Designing a minibinder for a bacterial PIN family protein

The target is a bacterial protein of the PIN family, the putative toxin component of a toxin-antitoxin system. Its site combines a hydrophobic stretch near the C-terminus with a neighboring, largely acidic surface.

Target sequence: MRIVLDTNVLIDGFQDDFCAEAKLIDAVRSGELMAVATPKVMKEYRLILGRLIADRQYRSRIEEFLSMLEETEPEFVDVTIDDEEDMKFLEAAVGGEADVVVTSDRHLLDAGEADGVRIITPEEAWRRAEDEMGGQQEWQGIVQGWGLSAHDDDTEE

Starting minibinder, 83 residues: SAQFAVRRFISGKISADELIDKIKGMSHSELLDVLGAIYLELRREPKSKEVVRKLRDALAKARGENPNAEIAYNAVRGILEIL

Predicted starting complex, target first:
Amino acid sequence: MRIVLDTNVLIDGFQDDFCAEAKLIDAVRSGELMAVATPKVMKEYRLILGRLIADRQYRSRIEEFLSMLEETEPEFVDVTIDDEEDMKFLEAAVGGEADVVVTSDRHLLDAGEADGVRIITPEEAWRRAEDEMGGQQEWQGIVQGWGLSAHDDDTEE
Amino acid sequence: SAQFAVRRFISGKISADELIDKIKGMSHSELLDVLGAIYLELRREPKSKEVVRKLRDALAKARGENPNAEIAYNAVRGILEIL
């Protein structure tokens, strides 16, 4: 699953180890999830997290997280969302081929979906990440059981 | 991503024929990723069955033209039967 994180998700997740936001951040740091960002989104992350980066307690985790982001270019989003400050996350999601934008902002959440990108809460995003791991294991079992991974040669090569 | 392409099809942003044209040109690994994304979508959102049935029907017309279309038809039919 490829994600775009609203900046407020990062603020909450770096300051509370037991929330869904923190689990998403840790999954990005470990490489289990791919988070995407444009230059504009990255600039906002560094600006908003700047106080936490100055604190040695948080600096290493924040810099590690930022180093794991996939950089992408924004793409136009054909939607009626009027909040200009929120558009950068949707533009990053379409440009980076993200599956979801993760936010707690009710105005964004009320839109639900924009240009094939779902807009969901941190709790729902974490639930989907866990479910996807389970569903991928099921699919691999089906691939094997239906012989979809087989080539013309059934041998071990 | 394969999930993004499937979401665009399910939401109506691309047609079944547009998705099939992409499928015809895929590697086997890419094809399995798309089929896996269809499986995950139906596992999560059963309401999407109607749209995926349209994909199955379009694949039925394309299946003789391309090896990937044949594989995709059989897999999508099977996914619809087990979910």
């Amino acid at each position: 699953m490829r994600i775009v994180l609203d900046t407020n998700v990062l603020i909450d997740g770096f300051q509370d180890d037991f929330c869904a936001e923190a689990k998403l951040i840790d999954a990005v740091r470990s490489g289990e999830l791919m988070a995407v960002a444009t230059p504009k989104v990255m600039k906002e992350y560094r600006l908003i997290l700047g106080r936490l980066i100055a604190d040695r307690q948080y600096r290493s985790r924040i810099e590690e997280f930022l180093s794991m982001l996939e950089e992408t270019e924004p793409e136009f989003v054909d939607v009626t969302i009027d909040d200009e400050e929120d558009m950068k996350f949707l533009e990053a999601a379409v440009g980076g081929e993200a599956d979801v934008v993760v936010t707690s902002d009710r105005h964004l959440l009320d839109a639900g979906e924009a240009d094939g990108v779902r807009i969901i809460t941190p709790e729902e995003a974490w639930r989907r990440a866990e479910d996807e791991m389970g569903g991928q294991q099921e699919w691999q079992g089906i691939v094997q059981g239906w012989g979809l991974s087989a080539h013309d040669d059934d041998t071990e090569e | 991503s394969a999930q993004f392409a499937v979401r665009r099809f399910i939401s109506g942003k691309i047609s079944a024929d547009e998705l099939i044209d992409k499928i015809k040109g895929m590697s086997h690994s890419e094809l399995l990723d798309v089929l896996g994304a269809i499986y995950l979508e139906l596992r999560r959102e059963p309401k999407s069955k109607e749209v995926v049935r349209k994909l199955r029907d379009a694949l039925a017309k394309a299946r003789g033209e391309n090896p990937n279309a044949e594989i995709a038809y059989n897999a999508v039919r099977g996914i619809l039967e087990i979910l």

At the start, binder helices 3 and 5 lie against target W139, I142, W146 and L148, while helix 1 reaches target E97. All structures here are computed, and every statement about binding is a prediction from a modeled interface, with nothing measured. Each variant is made from the template, the best design so far, and compared with it.

1. What does L35→R do to a helix 3 leucine that rests against target W139? It is predicted to impair binding severely, and no reliable pose emerges. A long, charged side chain probably fits poorly where leucine covered the tryptophan ring, since burying a charge means stripping away its water.

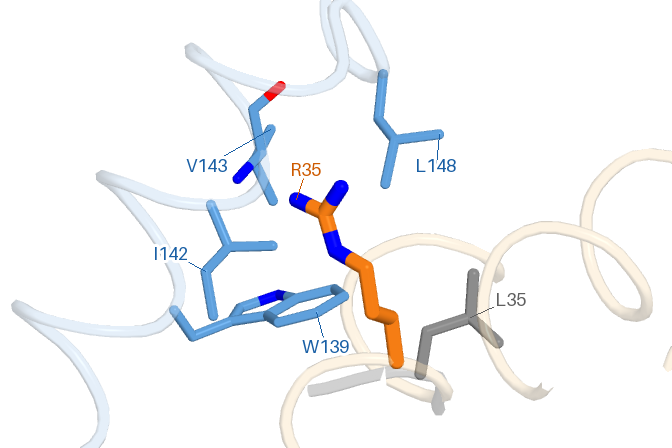
L35→R is shown with the old side chain in gray, the new one in orange, and target W139, I142, V143 and L148 in blue. Here and below, any dashes link polar atoms that lie close in one sampled model; the text follows the consensus of the predictions, so the two can differ.

2. How does Q3→Y + L35→Y fare, given that Q3 in helix 1 hydrogen-bonds to target E132 and L35 meets target W139? The pair is predicted to impair binding greatly. The binder cannot be placed with confidence. Tyrosine may be too bulky at position 35, though either substitution could contribute.

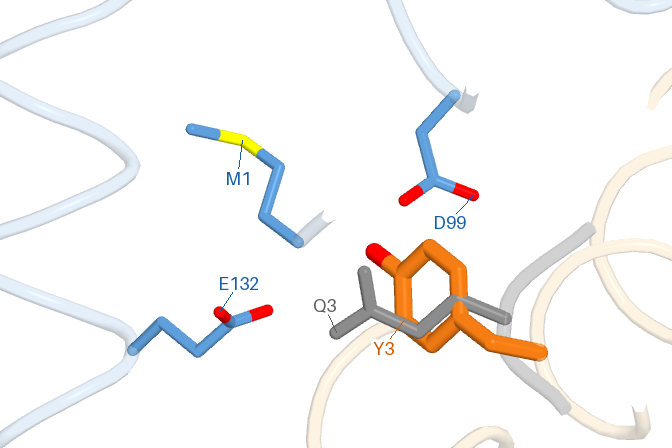
Q3→Y appears with target M1, D99 and E132.

3. What about L35→F + I79→L, which keeps hydrophobic side chains at two positions touching target W139, the second, in helix 5, also touching target W146? This is predicted to impair binding sharply, leaving no dependable pose. Shape appears to matter around these tryptophans, beyond hydrophobicity alone.

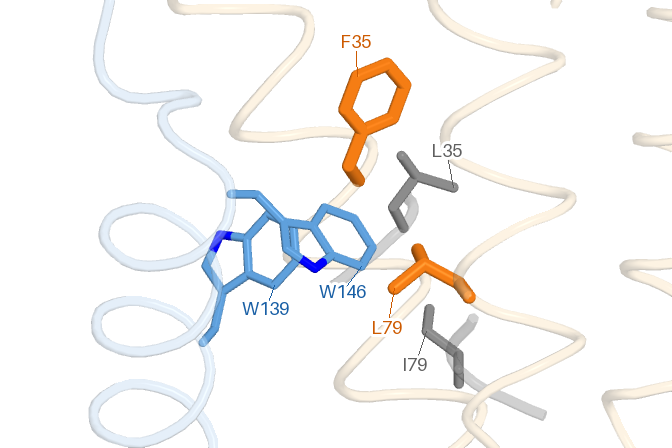
L35→F and I79→L are drawn beside target W139 and W146.

4. In helix 1, S11 grazes target E113 and G116, while K13 in the following loop forms a salt bridge with target D115. What follows from S11→M + K13→N? Predicted binding is about the same, and the template stays. M11 only brushes target E113, and N13 only brushes target D115 and G116, suggesting that the lost salt bridge contributes little.

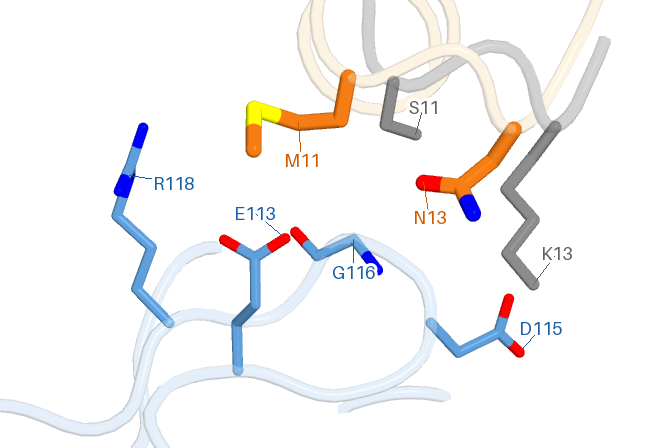
S11→M and K13→N are shown with target E113, D115, G116 and R118.

5. What comes of F4→H + I14→L, where F4 in helix 1 lies against target E97 and loop residue I14 has no lasting target contact? The variant is predicted to improve binding and becomes the template. H4 hydrogen-bonds to target E97, and binder R7 gains a hydrogen bond to that glutamate's backbone. A polar ring plausibly suits the acidic neighbor, although L14 could also help indirectly.

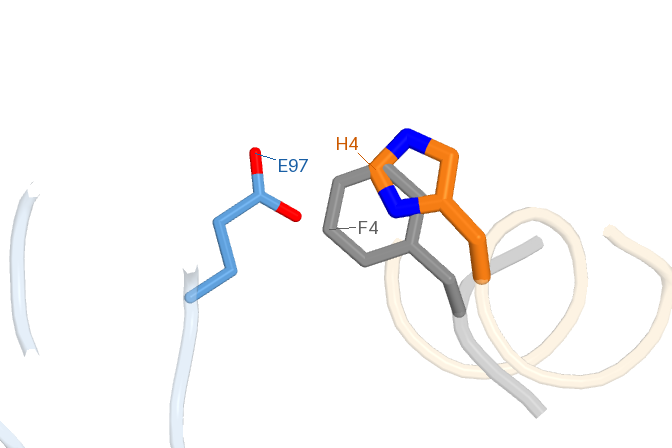
F4→H is drawn next to target E97.

6. Binder R7 in helix 1 pairs with target D99 and bonds to the backbone of target E97, but sits near the like charge of target R2. H28 in helix 3 bonds to the backbone of target L148 and touches target H151. What does R7→K + H28→Y change? Predicted binding hardly moves, so neither is kept. K7 retains the salt bridge, and Y28 retains the backbone bond while leaning on L148. Binder H4 and L32 lose their hydrogen bonds, so gains and losses may cancel.

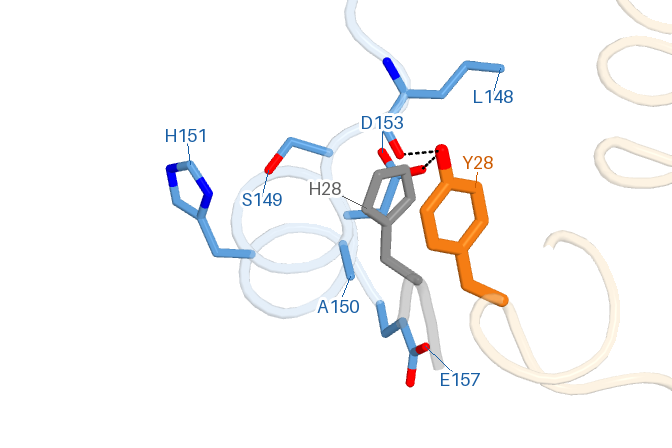
H28→Y appears with target residues including L148, S149, A150 and H151.

7. How does the interface respond to L35→F + A75→Y + I82→F? L35 contacts target W139, while in helix 5, A75 skims target W146 and I82 meets target I142 and W146. The three rings together are predicted to impair binding heavily. F35 and F82 keep the old partners, and Y75 reaches target W139, L148 and the backbone of S149 and A150, but binder H28 and L32 lose their hydrogen bonds. The added bulk may disturb the fit despite making new contacts.

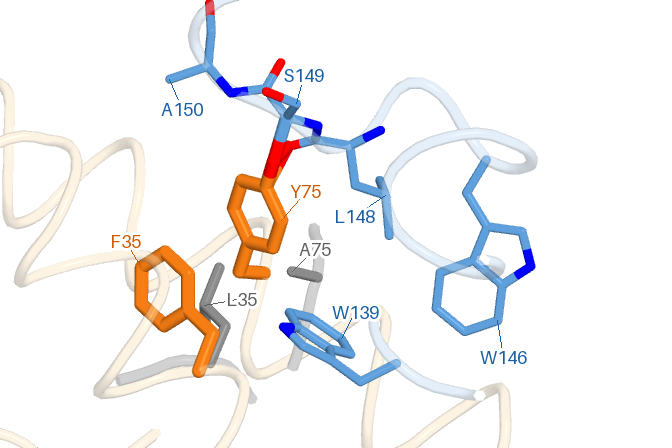
A75→Y and L35→F are shown with target W139, W146, L148, S149 and A150.

8. On helix 3, Y39 hydrogen-bonds to target E138 and lies against target W139 and I142, while R43 forms salt bridges with target D131 and E138. What happens with R7→K + Y39→R + R43→Y, which also alters the partner of target D99? It is predicted to impair binding drastically, with no trustworthy pose. Ring and charge have traded places, which probably separates each from its partners.

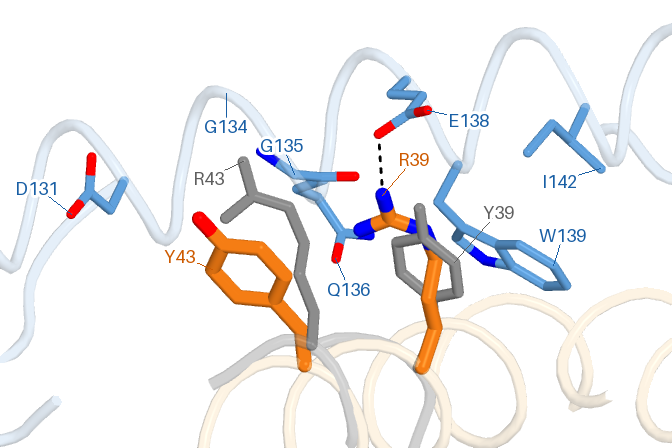
Y39→R and R43→Y appear with target residues including D131, E138, W139 and I142.

9. What is the effect of L35→K + I82→D, replacing the leucine at target W139 and the isoleucine at target I142 and W146? These substitutions are predicted to impair binding severely. No convincing complex is modeled, likely because both put charges against hydrophobic surface.

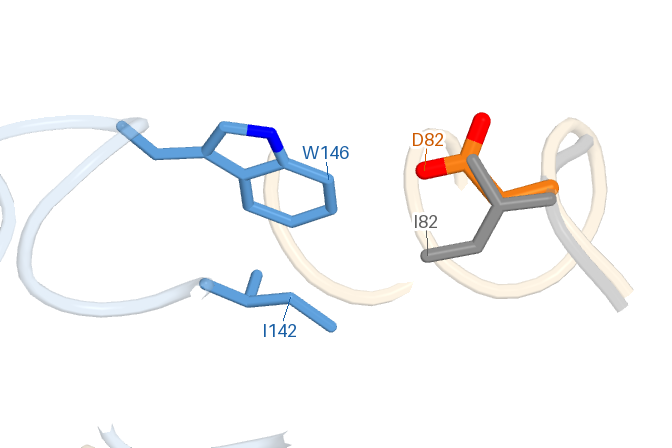
I82→D is drawn with target I142 and W146.

10. Where does R43→D + I71→S lead, when R43 pairs with target D131 and E138, and I71 in helix 5 lightly touches target L148 and H151? The variant is predicted to impair binding greatly. The binder adopts a different pose, with D43 against target W139 and making a backbone hydrogen bond with target Q136, and S71 without a steady partner. Repulsion from the two target acids is a likely cause.

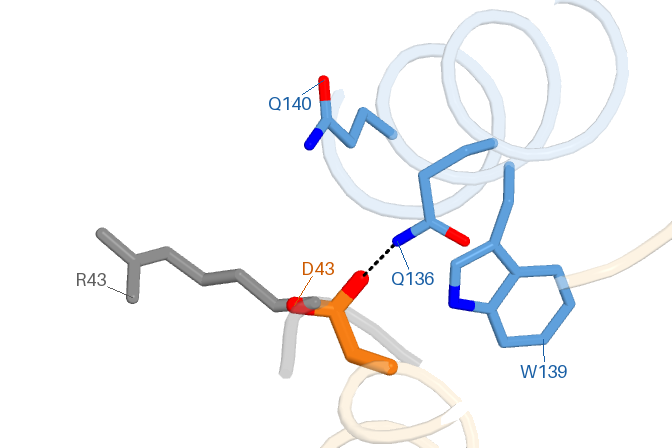
R43→D is shown with target Q136, W139 and Q140.

11. L32 in helix 3 touches target V143 and L148 and makes a backbone hydrogen bond with target W139. What results from R7→K + L32→F + L35→H, which also changes residues facing target D99 and W139? The combination is predicted to impair binding sharply, and its pose is uncertain. Two rings may crowd the tryptophan, with histidine adding unwanted polarity.

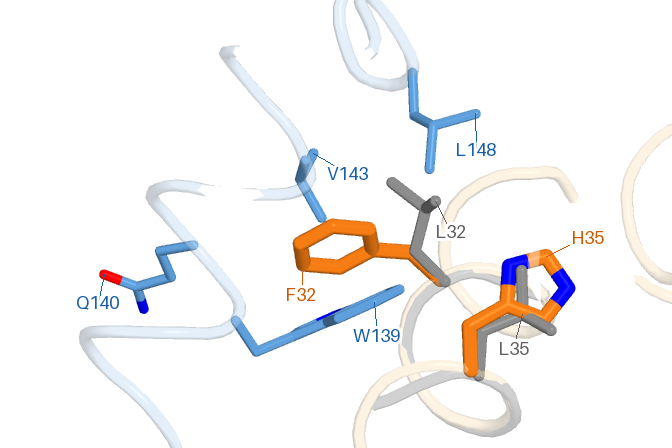
L32→F and L35→H appear beside target W139, Q140, V143 and L148.

12. What does G36→Q + L40→A + R43→F do along helix 3, where G36 grazes target W139, L40 covers target G135 and Q136, and R43 pairs with target D131 and E138? It is predicted to impair binding heavily and yields no reliable pose. Phenylalanine cannot form salt bridges, alanine offers less surface, and glutamine may lack room, but their shares cannot be separated.

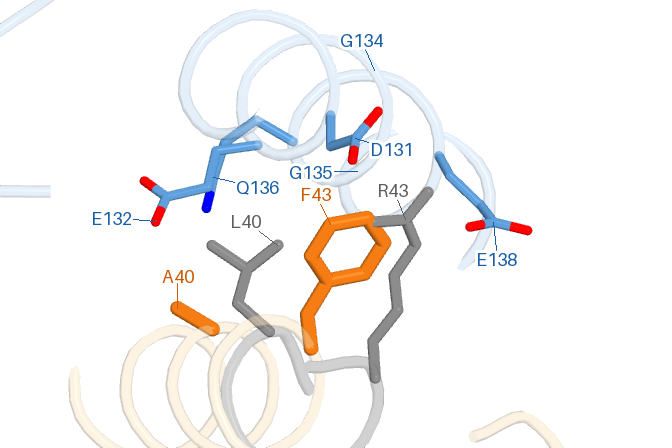
R43→F and L40→A are drawn with target residues including D131, G135, Q136 and E138.

13. And L35→F alone, at the contact with target W139? This single substitution is predicted to impair binding, though less than the earlier combinations containing it. F35 still touches the tryptophan, but binder L32 loses its backbone hydrogen bond to it. The larger ring probably disturbs a fit that suits leucine.

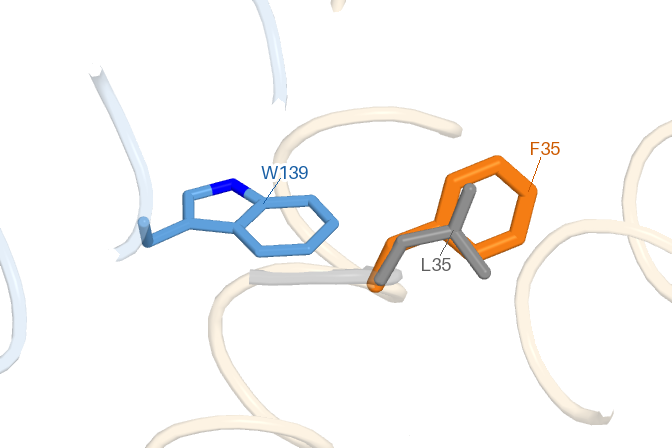
L35→F is shown against target W139.

14. How does R7→K + L32→I compare, with R7 facing target E97 and D99, and L32 facing target W139, V143 and L148? Predicted binding is essentially unchanged, as is the template. K7 keeps the salt bridge, and I32 preserves leucine's contacts while also resting on target W139. Position 32 seems to accept a similarly sized aliphatic residue.

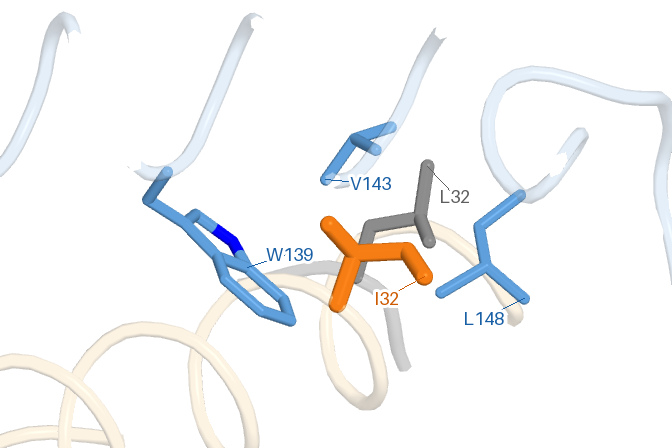
L32→I appears with target W139, V143 and L148.

15. H4 hydrogen-bonds to target E97, H28 meets target L148 and H151, and L80 in helix 5 has no steady target contact. What comes of H4→F + H28→Y + L80→V? The set is predicted to improve binding, and all three enter the template. The restored F4 lies against target R2, G96 and E97, while Y28 keeps the backbone bond and rests on both L148 and H151. Binder S1 gains a hydrogen bond to target E70 and Q3 meets target R2, although R7 and L32 each lose a hydrogen bond. Broader packing may explain the gain, but no substitution can take sole credit.

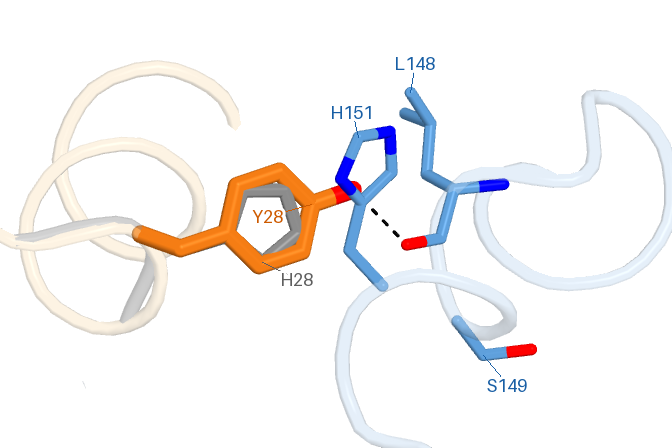
H28→Y is drawn with target L148, S149 and H151.

16. F4 now touches target R2, G96 and E97, K13 forms salt bridges with target E75 and E97, and L40 covers target G135 and Q136. What does F4→M + K13→R + L40→N bring? It is predicted to impair binding. M4 misses target G96, R13 has no lasting partner, and N40 retains only target G135. Binder S1, Q3 and R7 also lose contacts, suggesting that helix 1 sits less snugly.

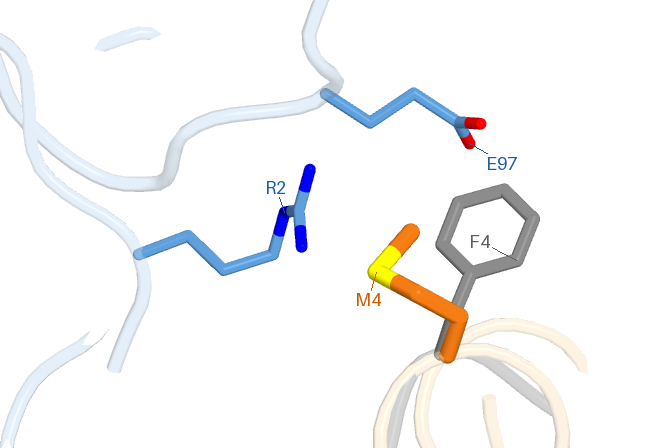
F4→M is shown beside target R2 and E97.

17. What does R7→K do by itself, where arginine lies against target E97 and pairs with target D99? It is predicted to improve binding and joins the template. K7 keeps both contacts, binder R8 gains a salt bridge with target E75, and S11 hydrogen-bonds to target E97. Against that, binder E41 approaches the like charge of target D99, and I82 leaves target I142. The smaller lysine may let helix 1 settle better, a benefit unseen in earlier combinations on a different template.

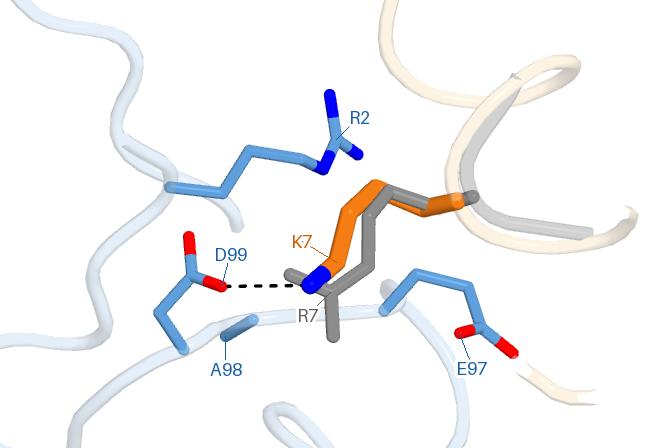
R7→K appears with target R2, E97, A98 and D99.

18. How does Q3→K + A16→S + Y28→S fare, given that Q3 touches target R2, A16 in helix 2 has no steady partner, and Y28 holds target L148 and H151? It is predicted to impair binding greatly, and the template stands. The pose shifts: K3 pairs with target E132, S16 remains without a partner, S28 only skims target D152, and binder S1 and F4 lose contacts. Removing the ring and redirecting helix 1 may both contribute.

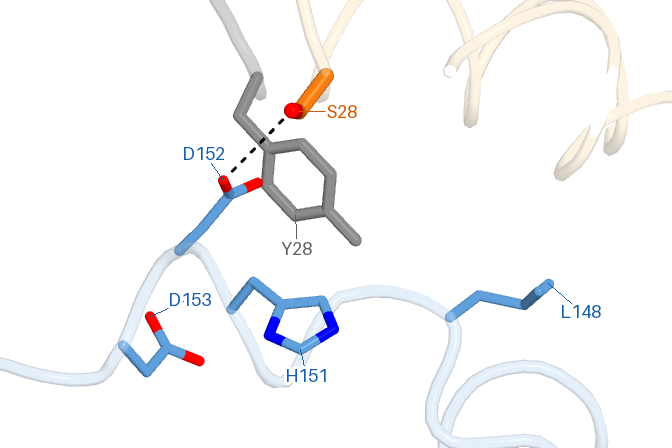
Y28→S is drawn with target L148, H151, D152 and D153.

The best design is variant 17, which differs from the start by R7→K + I14→L + H28→Y + L80→V. Together these are predicted to improve binding greatly.

Final sequence: SAQFAVKRFISGKLSADELIDKIKGMSYSELLDVLGAIYLELRREPKSKEVVRKLRDALAKARGENPNAEIAYNAVRGIVEIL

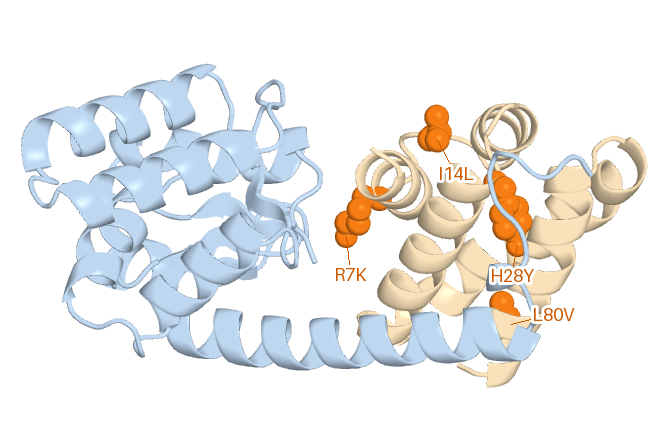
The whole final complex shows the target in pale blue and the binder in pale orange, with side chains that differ from the start as orange spheres.

The predictions favor a closely fitted aliphatic surface over target W139, W146 and L148, supplied by binder L32, L35, I79 and I82. Leucine is preferred at 35, where every variant with a replacement fares worse, while 32 appears to tolerate isoleucine. Nearby, the favored designs keep Y39 against target E138 and W139, L40 over target G135 and Q136, and a positive R43 for target D131 and E138. They also carry histidine or tyrosine at 28, bonding to the backbone of target L148. Apart from position 35, this evidence comes from combined substitutions.

Along helix 1, the best model places phenylalanine at 4 against target R2, G96 and E97, and lysine at 7 against target D99, with binder R8 and K13 meeting target E75 and E97. The predictions argue against charges or extra bulk beside the target's tryptophans, acidic or aromatic residues at binder position 43, and probably a small side chain at 28.